Refining a nanobody against a NIPSNAP domain-containing protein

The starting design is a 122-residue nanobody that lies across the helices and a strand of its target, a NIPSNAP domain-containing protein from Stappiaceae. Every structure and binding effect described here comes from computation, not from measurement.

Target sequence: MITCYIKYEIEPAKLNEFEEYARMWIPLVEKFGGTHHGYYLPHESPSDLAVCLFSFPSLADYEAYRAKSMEDADCQKAFRFAEETACIRRYDRHFLRPVT

Starting nanobody sequence: QVQLQESGGGLVQAGGSLRLSCAVSGSVYSIDRQGWYRQAPGKQREFVASIYTAGIISYRDSVKGRFTISRDNAKNTVYLQMNSLKPEDTAVYYCNADIDFLNGPGGENLYWGQGTQVTVSS

The predicted pose of the binder on its target:
């Protein structure tokens, strides 16, 4: 089991657009065999911070998901939505081992 | 460190052409996507064009048919050929890149260049 943690720096004026982007991705990760643990938006926090977590059985399963997502019509729609809205300034991705 | 450097900007007459280049340097594992954005004074940064590793290309509607994005994989360099330029294309043009699995000292996966000025005179 591997968990992907993504920390986003979002455009604060486009928080609503980022929330829509997040709603697109929750079912898409699960479509390709992942488990989504949610997106988390600012409430009492810097206004540009968002995070998400999701897991796959292995890093190889994550890589297979990424390759399939590039050809998937729903994933392409989400990629284009992020491009057109420019809601994401930066992001970084970490692969973590869960403690069981 | 991953760095992006734009080049090819300048002053051009309306109807003219420019070719922008963006080279990615530094240690990268893979590049998922490279793209171009622009920002005119007093306006928000806007999407222009993108190219994905799988070969999918997208354009902003207002540049479609006039601008062409391409990539040289051997050089990790993306190009933007801009033809039939109009005064409304005047902006600072930025390239960016989505880097997969690269967690450098800053942990960033989305990198931006410094920008190159394009000025189209009437």
């Amino acid at each position: 089991m591997i968990t992907c943690y993504i920390k986003y720096e979002i455009e604060p004026a486009k928080l609503n657009e980022f929330e829509e982007y997040a709603r697109m991705w929750i079912p898409l990760v699960e479509k390709f065999g992942g488990t989504h643990h949610g997106y988390y938006l600012p409430h009492e926090s810097p206004s540009d911070l968002a995070v998400c977590l999701f897991s796959f059985p292995s890093l190889a399963d994550y890589e297979a998901y990424r390759a399939k997502s590039m050809e998937d019509a729903d994933c392409q729609k989400a990629f284009r939505f992020a491009e057109e809205t420019a809601c994401i300034r930066r992001y970084d991705r970490h692969f973590l081992r869960p403690v069981t | 460190q991953v760095q992006l450097q734009e080049s090819g900007g300048g002053l051009v007459q309306a109807g003219g052409s420019l070719r922008l280049s963006c080279a990615v340097s530094g240690s990268v594992y893979s590049i998922d996507r490279q793209g171009w954005y622009r920002q005119a004074p007093g306006k928000q940064r806007e999407f222009v064009a993108s190219i994905y590793t799988a070969g999918i290309i997208s354009y902003r509607d207002s540049v479609k048919g006039r601008f062409t994005i391409s990539r040289d994989n051997a050089k990790n360099t993306v190009y933007l050929q801009m033809n039939s330029l109009k005064p409304e294309d005047t902006a600072v043009y930025y390239c960016n890149a989505d880097i997969d699995f690269l967690n450098g000292p800053g942990g960033e996966n989305l990198y931006w260049g410094q920008g190159t000025q394009v000025t189209v005179s009437s």

Residues are numbered sequentially along each chain, not by an antibody scheme. The binder's CDR1 and CDR2 loops face the helices, where its R33, F47, S50 and Y52 gather around target E83 and its D32 pairs with target R66. CDR3 and the framework residue W112 follow the target's strand from R89 to R93. Each candidate is made from the running best, initially this design, and compared with it.

The first candidate carries D32N in CDR1, where the aspartate forms a salt bridge with target R66 and rests against M70. The replacement is predicted to impair binding greatly. No reliable pose emerges, so there are no new contacts to inspect. Asparagine keeps the size of aspartate but not its charge, which suggests that the attraction to R66 matters.

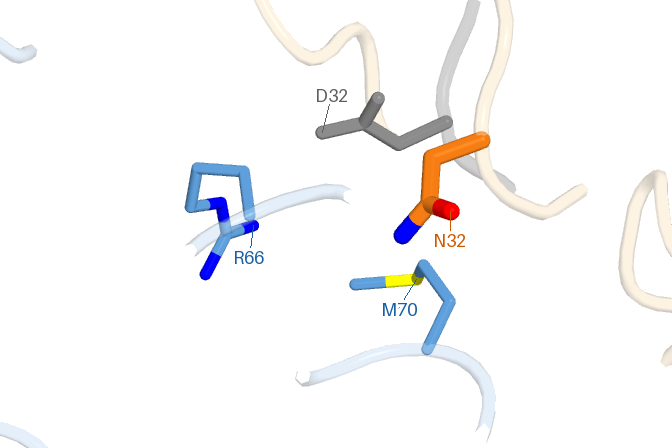
D32N beside target R66 and M70, with the old side chain in gray, the new one in orange and target residues in blue. Here and below, any dashes link polar atoms that lie close in one sampled model; the text goes by what most predictions agree on, which may be fewer bonds.

The next combines Y52P and L110F. Binder Y52, in CDR2, lies against target M70, F79 and E83 and hydrogen-bonds to E83, while L110, in CDR3, sits against target R90 and Y91. The pair is predicted to impair binding, and the placement of the binder becomes uncertain. Proline removes a broad ring and constrains the backbone, and phenylalanine needs more room than leucine; either could be responsible.

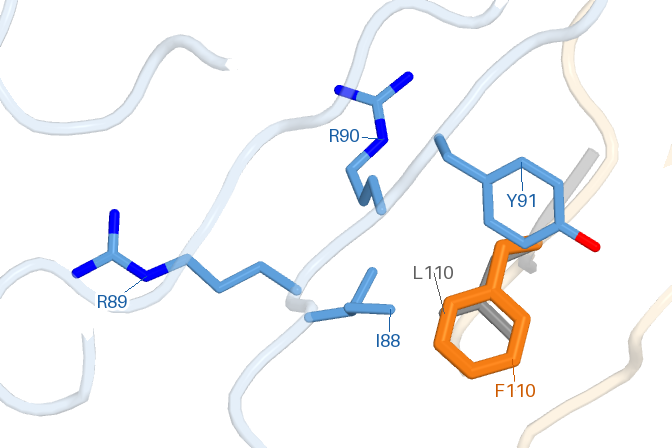
L110F with target I88, R89, R90 and Y91.

N109D alters a CDR3 asparagine that touches target Y91 and D92, pairs backbone to backbone with Y91, and hydrogen-bonds to the backbone of R93. This is predicted to impair binding. The aspartate touches Y91 and R93 and makes a salt bridge with the latter, but the hydrogen bonds to the strand disappear. Binder D100 also loses its own bridge to R93, and D98 its packing against Y91. The new charge seems to compete for a partner that was already engaged.

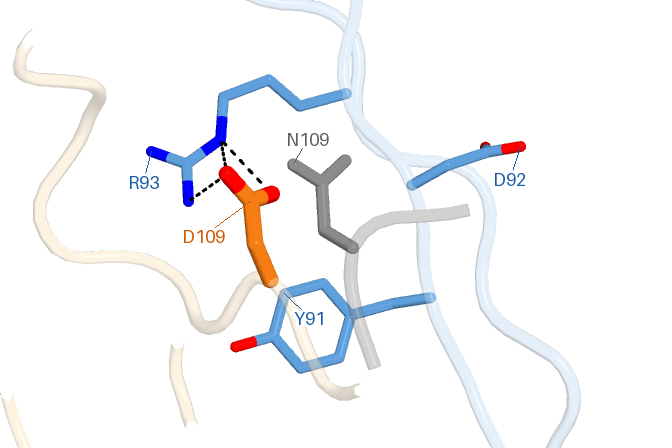
N109D with target Y91, D92 and R93.

D98S shortens a CDR3 residue that leans on target Y91 and hydrogen-bonds to it. The replacement is predicted to impair binding severely, and leaves no dependable model of the complex. Serine can form hydrogen bonds too, but it may lack the reach or the charge that makes a carboxylate a good partner for a tyrosine hydroxyl.

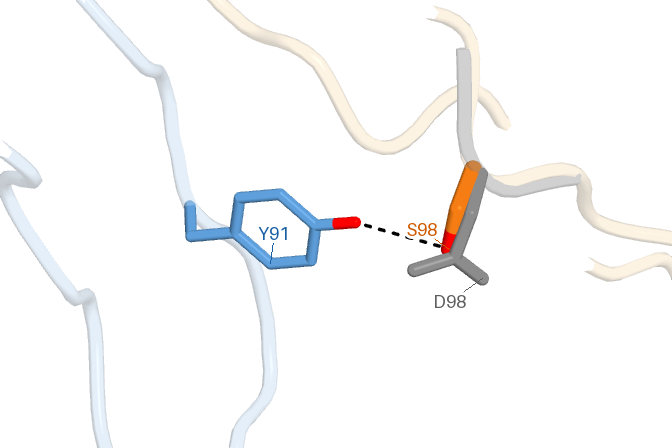
D98S with target Y91.

D100R and G104R arrive together in CDR3. Binder D100 has a salt bridge with target R93, and G104 has no lasting contact. Together they are predicted to improve binding, and this candidate becomes the running best. R100 now pairs with target E63 and R104 with target D92. Binder E108 leaves target R90 for a bridge with R66, and D98 loses its packing against Y91. The arginines probably help by reaching acidic residues that lacked a charged partner on the binder, although this candidate cannot divide the credit between them.

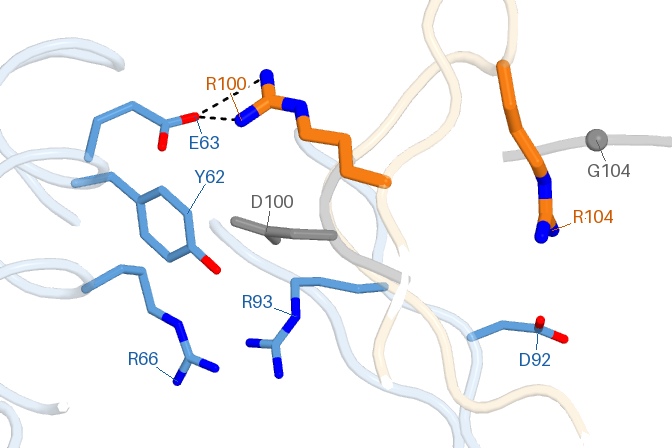
D100R and G104R with target Y62, E63, R66, D92 and R93.

Another pair, D32G and S50A, removes the aspartate that meets target R66 and M70 and the CDR2 hydroxyl that hydrogen-bonds to target E83. It is predicted to impair binding heavily, and the binder finds no convincing position. The result agrees with D32N, but the loss of the serine's hydrogen bond may contribute as well.

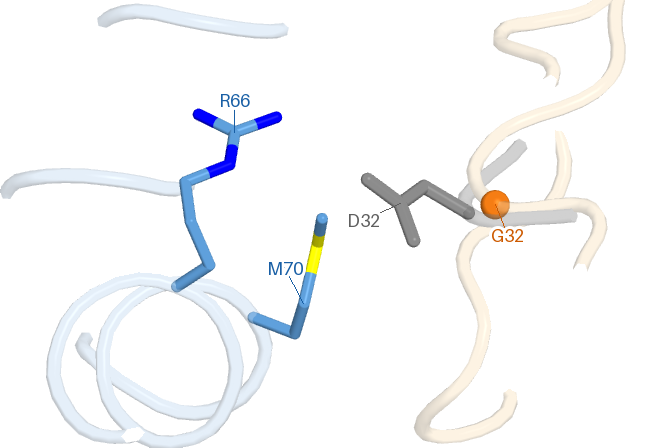
D32G with target R66 and M70.

G106L adds a side chain at a CDR3 position that only grazes target R93 and F95. It is predicted to improve binding and is carried forward. The leucine settles against target L59, E63 and F95, and covering this largely nonpolar patch is the likely benefit. Elsewhere, binder E108 gains a backbone hydrogen bond with target R93 as N109 loses its bond there, D98 regains its packing against Y91, F47 meets E84, and D32 moves off M70.

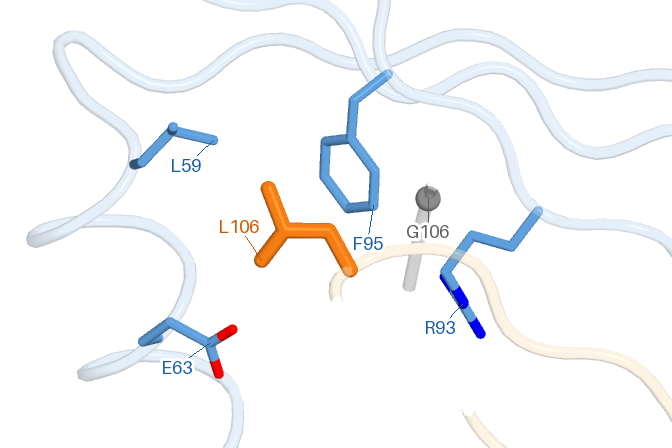
G106L with target L59, E63, R93 and F95.

R100E reverses the charge of the binder arginine that pairs with target E63 but also lies near the positive R66. The reversal is predicted to impair binding sharply. The glutamate bridges to target R93, as the original aspartate did, and binder E108 and N109 recover their earlier contacts with R90 and Y91. However, R104 loses its bridge to target D92, and L106 leaves L59 and F95. An acid here appears to pull the loop back toward its old arrangement at the expense of the newer contacts.

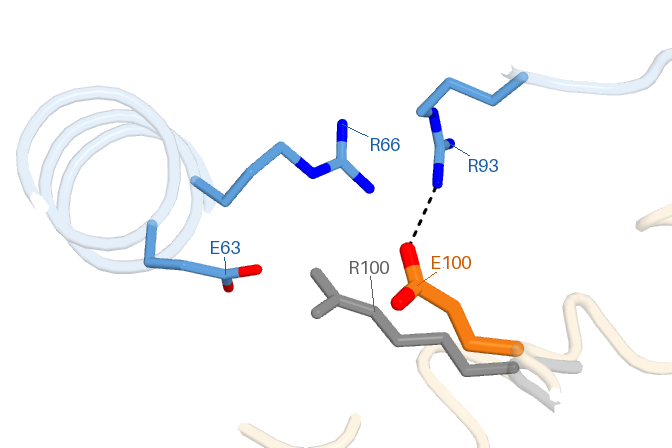
R100E with target E63, R66 and R93.

L110Q puts a polar amide in place of the binder leucine lying against target R90 and Y91. This is predicted to impair binding by a wide margin. Yet the glutamine keeps both neighbours and adds a backbone hydrogen bond with Y91, while binder F47 loses touch with target E84. These contacts do not explain so large a drop, though an amide may be costly to bury where leucine fits.

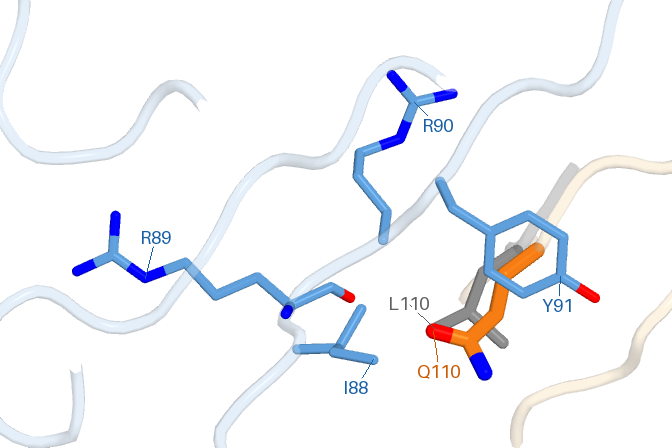
L110Q with target I88, R89, R90 and Y91.

The following candidate joins R33P with R100T. Binder R33, in CDR1, lies along target E83 and forms a salt bridge with it, and R100 bridges to target E63 near R66. The combination is predicted to impair binding drastically, with no trustworthy pose. Both replacements remove a positive charge that faces a glutamate, and proline may also distort CDR1, so neither can be singled out.

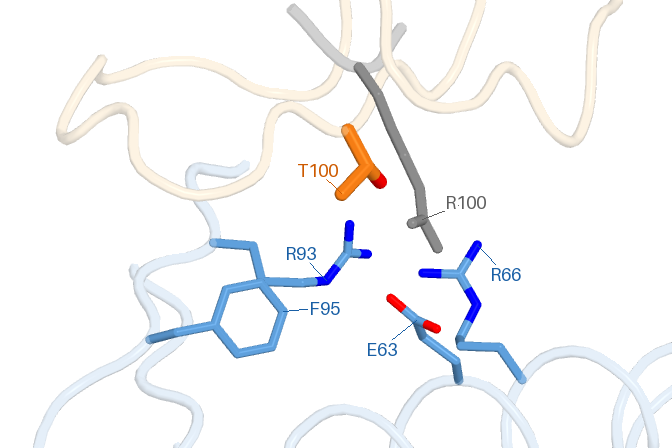
R100T with target E63, R66, R93 and F95.

N109A trims the binder asparagine, which in the running best touches and hydrogen-bonds to target D92. The smaller residue is predicted to improve binding and joins the running best. Alanine still touches D92, and binder L110 gains a backbone hydrogen bond with target Y91, while E108 loses a hydrogen bond to Y91 and F47 its contact with E84. A small, neutral side chain may let the loop lie more easily along the strand, without the competing charge that aspartate brought.

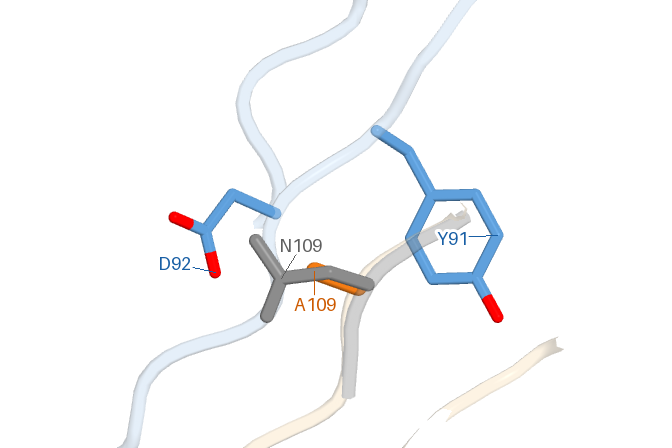
N109A with target Y91 and D92.

Y52F removes the hydroxyl from the binder tyrosine that rests on target M70 and F79 and hydrogen-bonds to E83. It is predicted to leave binding essentially unchanged, and the running best keeps tyrosine. Phenylalanine preserves the contacts with M70 and F79 without the hydrogen bond, so the ring seems to supply most of this residue's value.

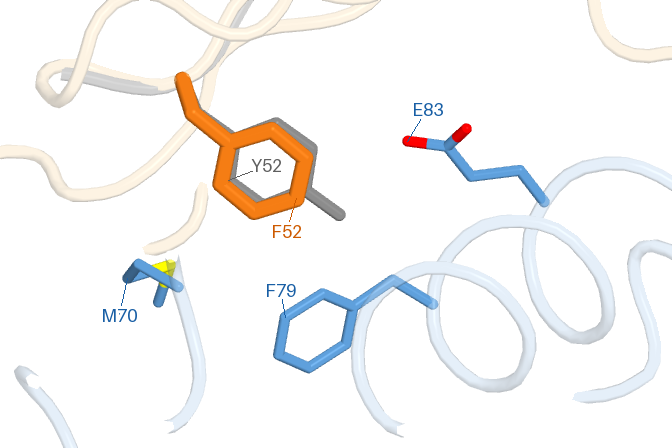
Y52F with target M70, F79 and E83.

R33F and L110D are tried together. Binder R33 holds its salt bridge with target E83, and L110 now has a backbone hydrogen bond with target Y91 besides its contacts with R90 and Y91. The pair is predicted to impair binding greatly, and no pose can be assigned with confidence. Losing the partner for E83 and placing a charge in the leucine's site are both plausible causes.

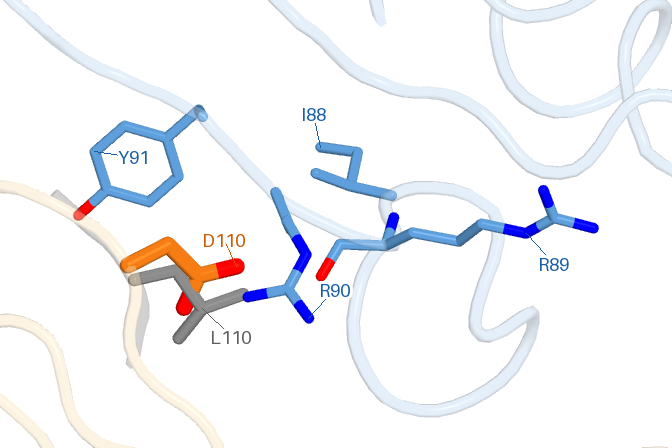
L110D, laid onto the earlier design's pose, with target I88, R89, R90 and Y91.

R100I substitutes a branched, nonpolar residue for the binder arginine between target E63, its salt-bridge partner, and R66. It is predicted to impair binding strongly. Isoleucine makes no lasting contact, and binder R104 loses a hydrogen bond to the backbone of target R93, although E108 gains one to Y91. Taken with R100E, this suggests that reaching E63 with a positive charge outweighs any repulsion from R66.

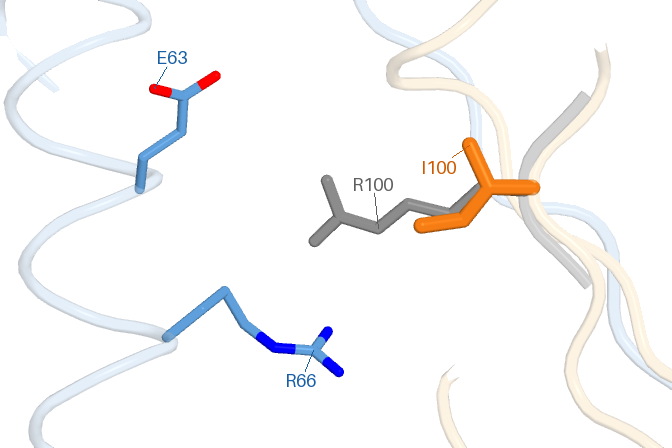
R100I with target E63 and R66.

L106Y enlarges the binder residue that sits against target L59, E63 and F95. The tyrosine is predicted to improve binding and is kept. It touches the same residues, so the contacts alone do not account for the gain. A broad ring may cover the patch more fully than leucine does, continuing the trend from glycine.

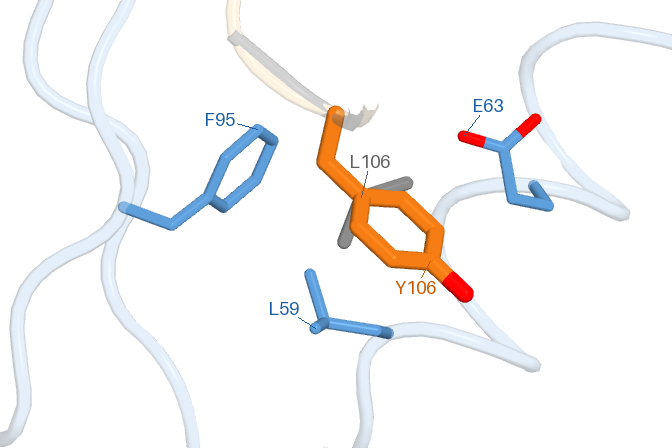
L106Y with target L59, E63 and F95.

R33G strips away the binder side chain that lies along target E83 and pairs with its charge. On its own, this replacement is predicted to impair binding severely, and the complex has no well-defined pose. R33 therefore appears to be an anchor, though glycine may also loosen CDR1. Its loss could have been enough to undermine both earlier pairs that replaced it.

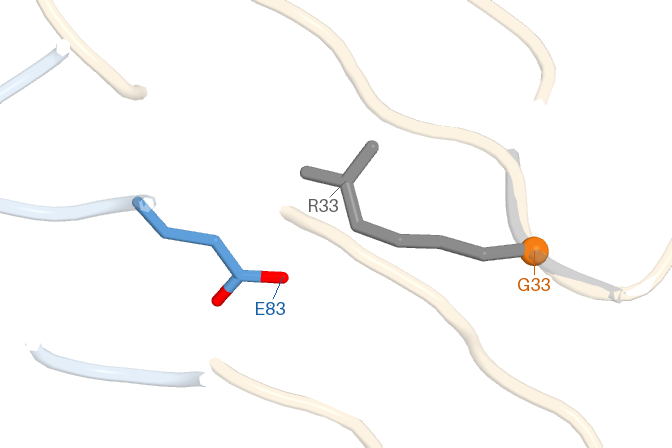
R33G, laid onto the earlier design's pose, with target E83.

R104V replaces the binder arginine that bridges to target D92 and hydrogen-bonds to H94 and the backbone of R93. Valine is predicted to impair binding. It keeps no steady contact, probably because it is too short and nonpolar to serve these partners. With R100I, it indicates that each of the arginines introduced together contributes in the running best.

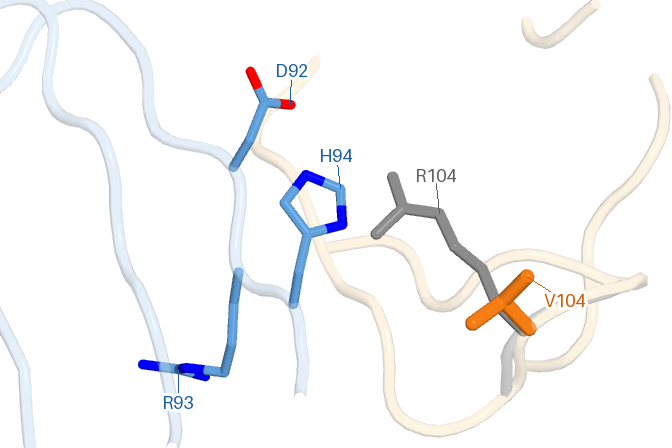
R104V with target D92, R93 and H94.

The best design overall is the candidate that introduced L106Y. It differs from the start by D100R, G104R, G106Y and N109A, all in CDR3, and is predicted to bind far better, with a confidently modelled interface.

Final nanobody sequence: QVQLQESGGGLVQAGGSLRLSCAVSGSVYSIDRQGWYRQAPGKQREFVASIYTAGIISYRDSVKGRFTISRDNAKNTVYLQMNSLKPEDTAVYYCNADIRFLNRPYGEALYWGQGTQVTVSS

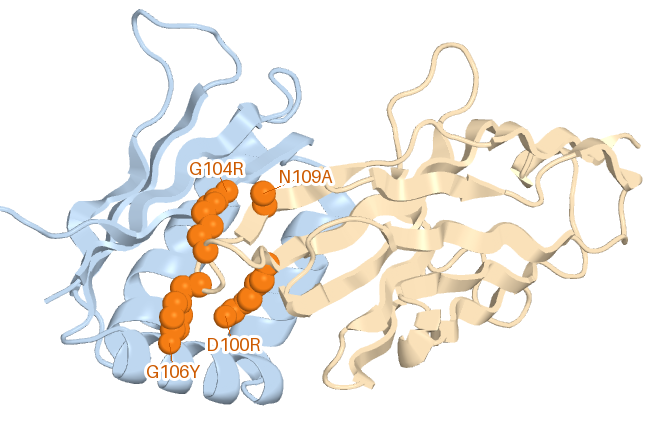
The final complex, with the target in pale blue, the binder in pale orange and the side chains that differ from the start as orange spheres.

On the target's helices, the predictions favor matched charges: an acid at binder position 32 for target R66, and arginines at 33 for E83 and at 100 for E63. They also favor aromatic rings over the nonpolar patches, with tyrosine or phenylalanine at binder position 52 against target M70 and F79, and tyrosine at 106 against L59 and F95.

Along the strand, they favor aspartate at binder position 98 for target Y91, arginine at 104 for D92, a small neutral residue at 109, and leucine at 110 against R90 and Y91. This arrangement leaves binder residues 108, 110 and 112 hydrogen-bonded to the strand's backbone. The predictions argue against removing the paired charges, making position 110 polar, or placing acids at 100 or 109, where a new salt bridge to target R93 comes with the loss of other contacts.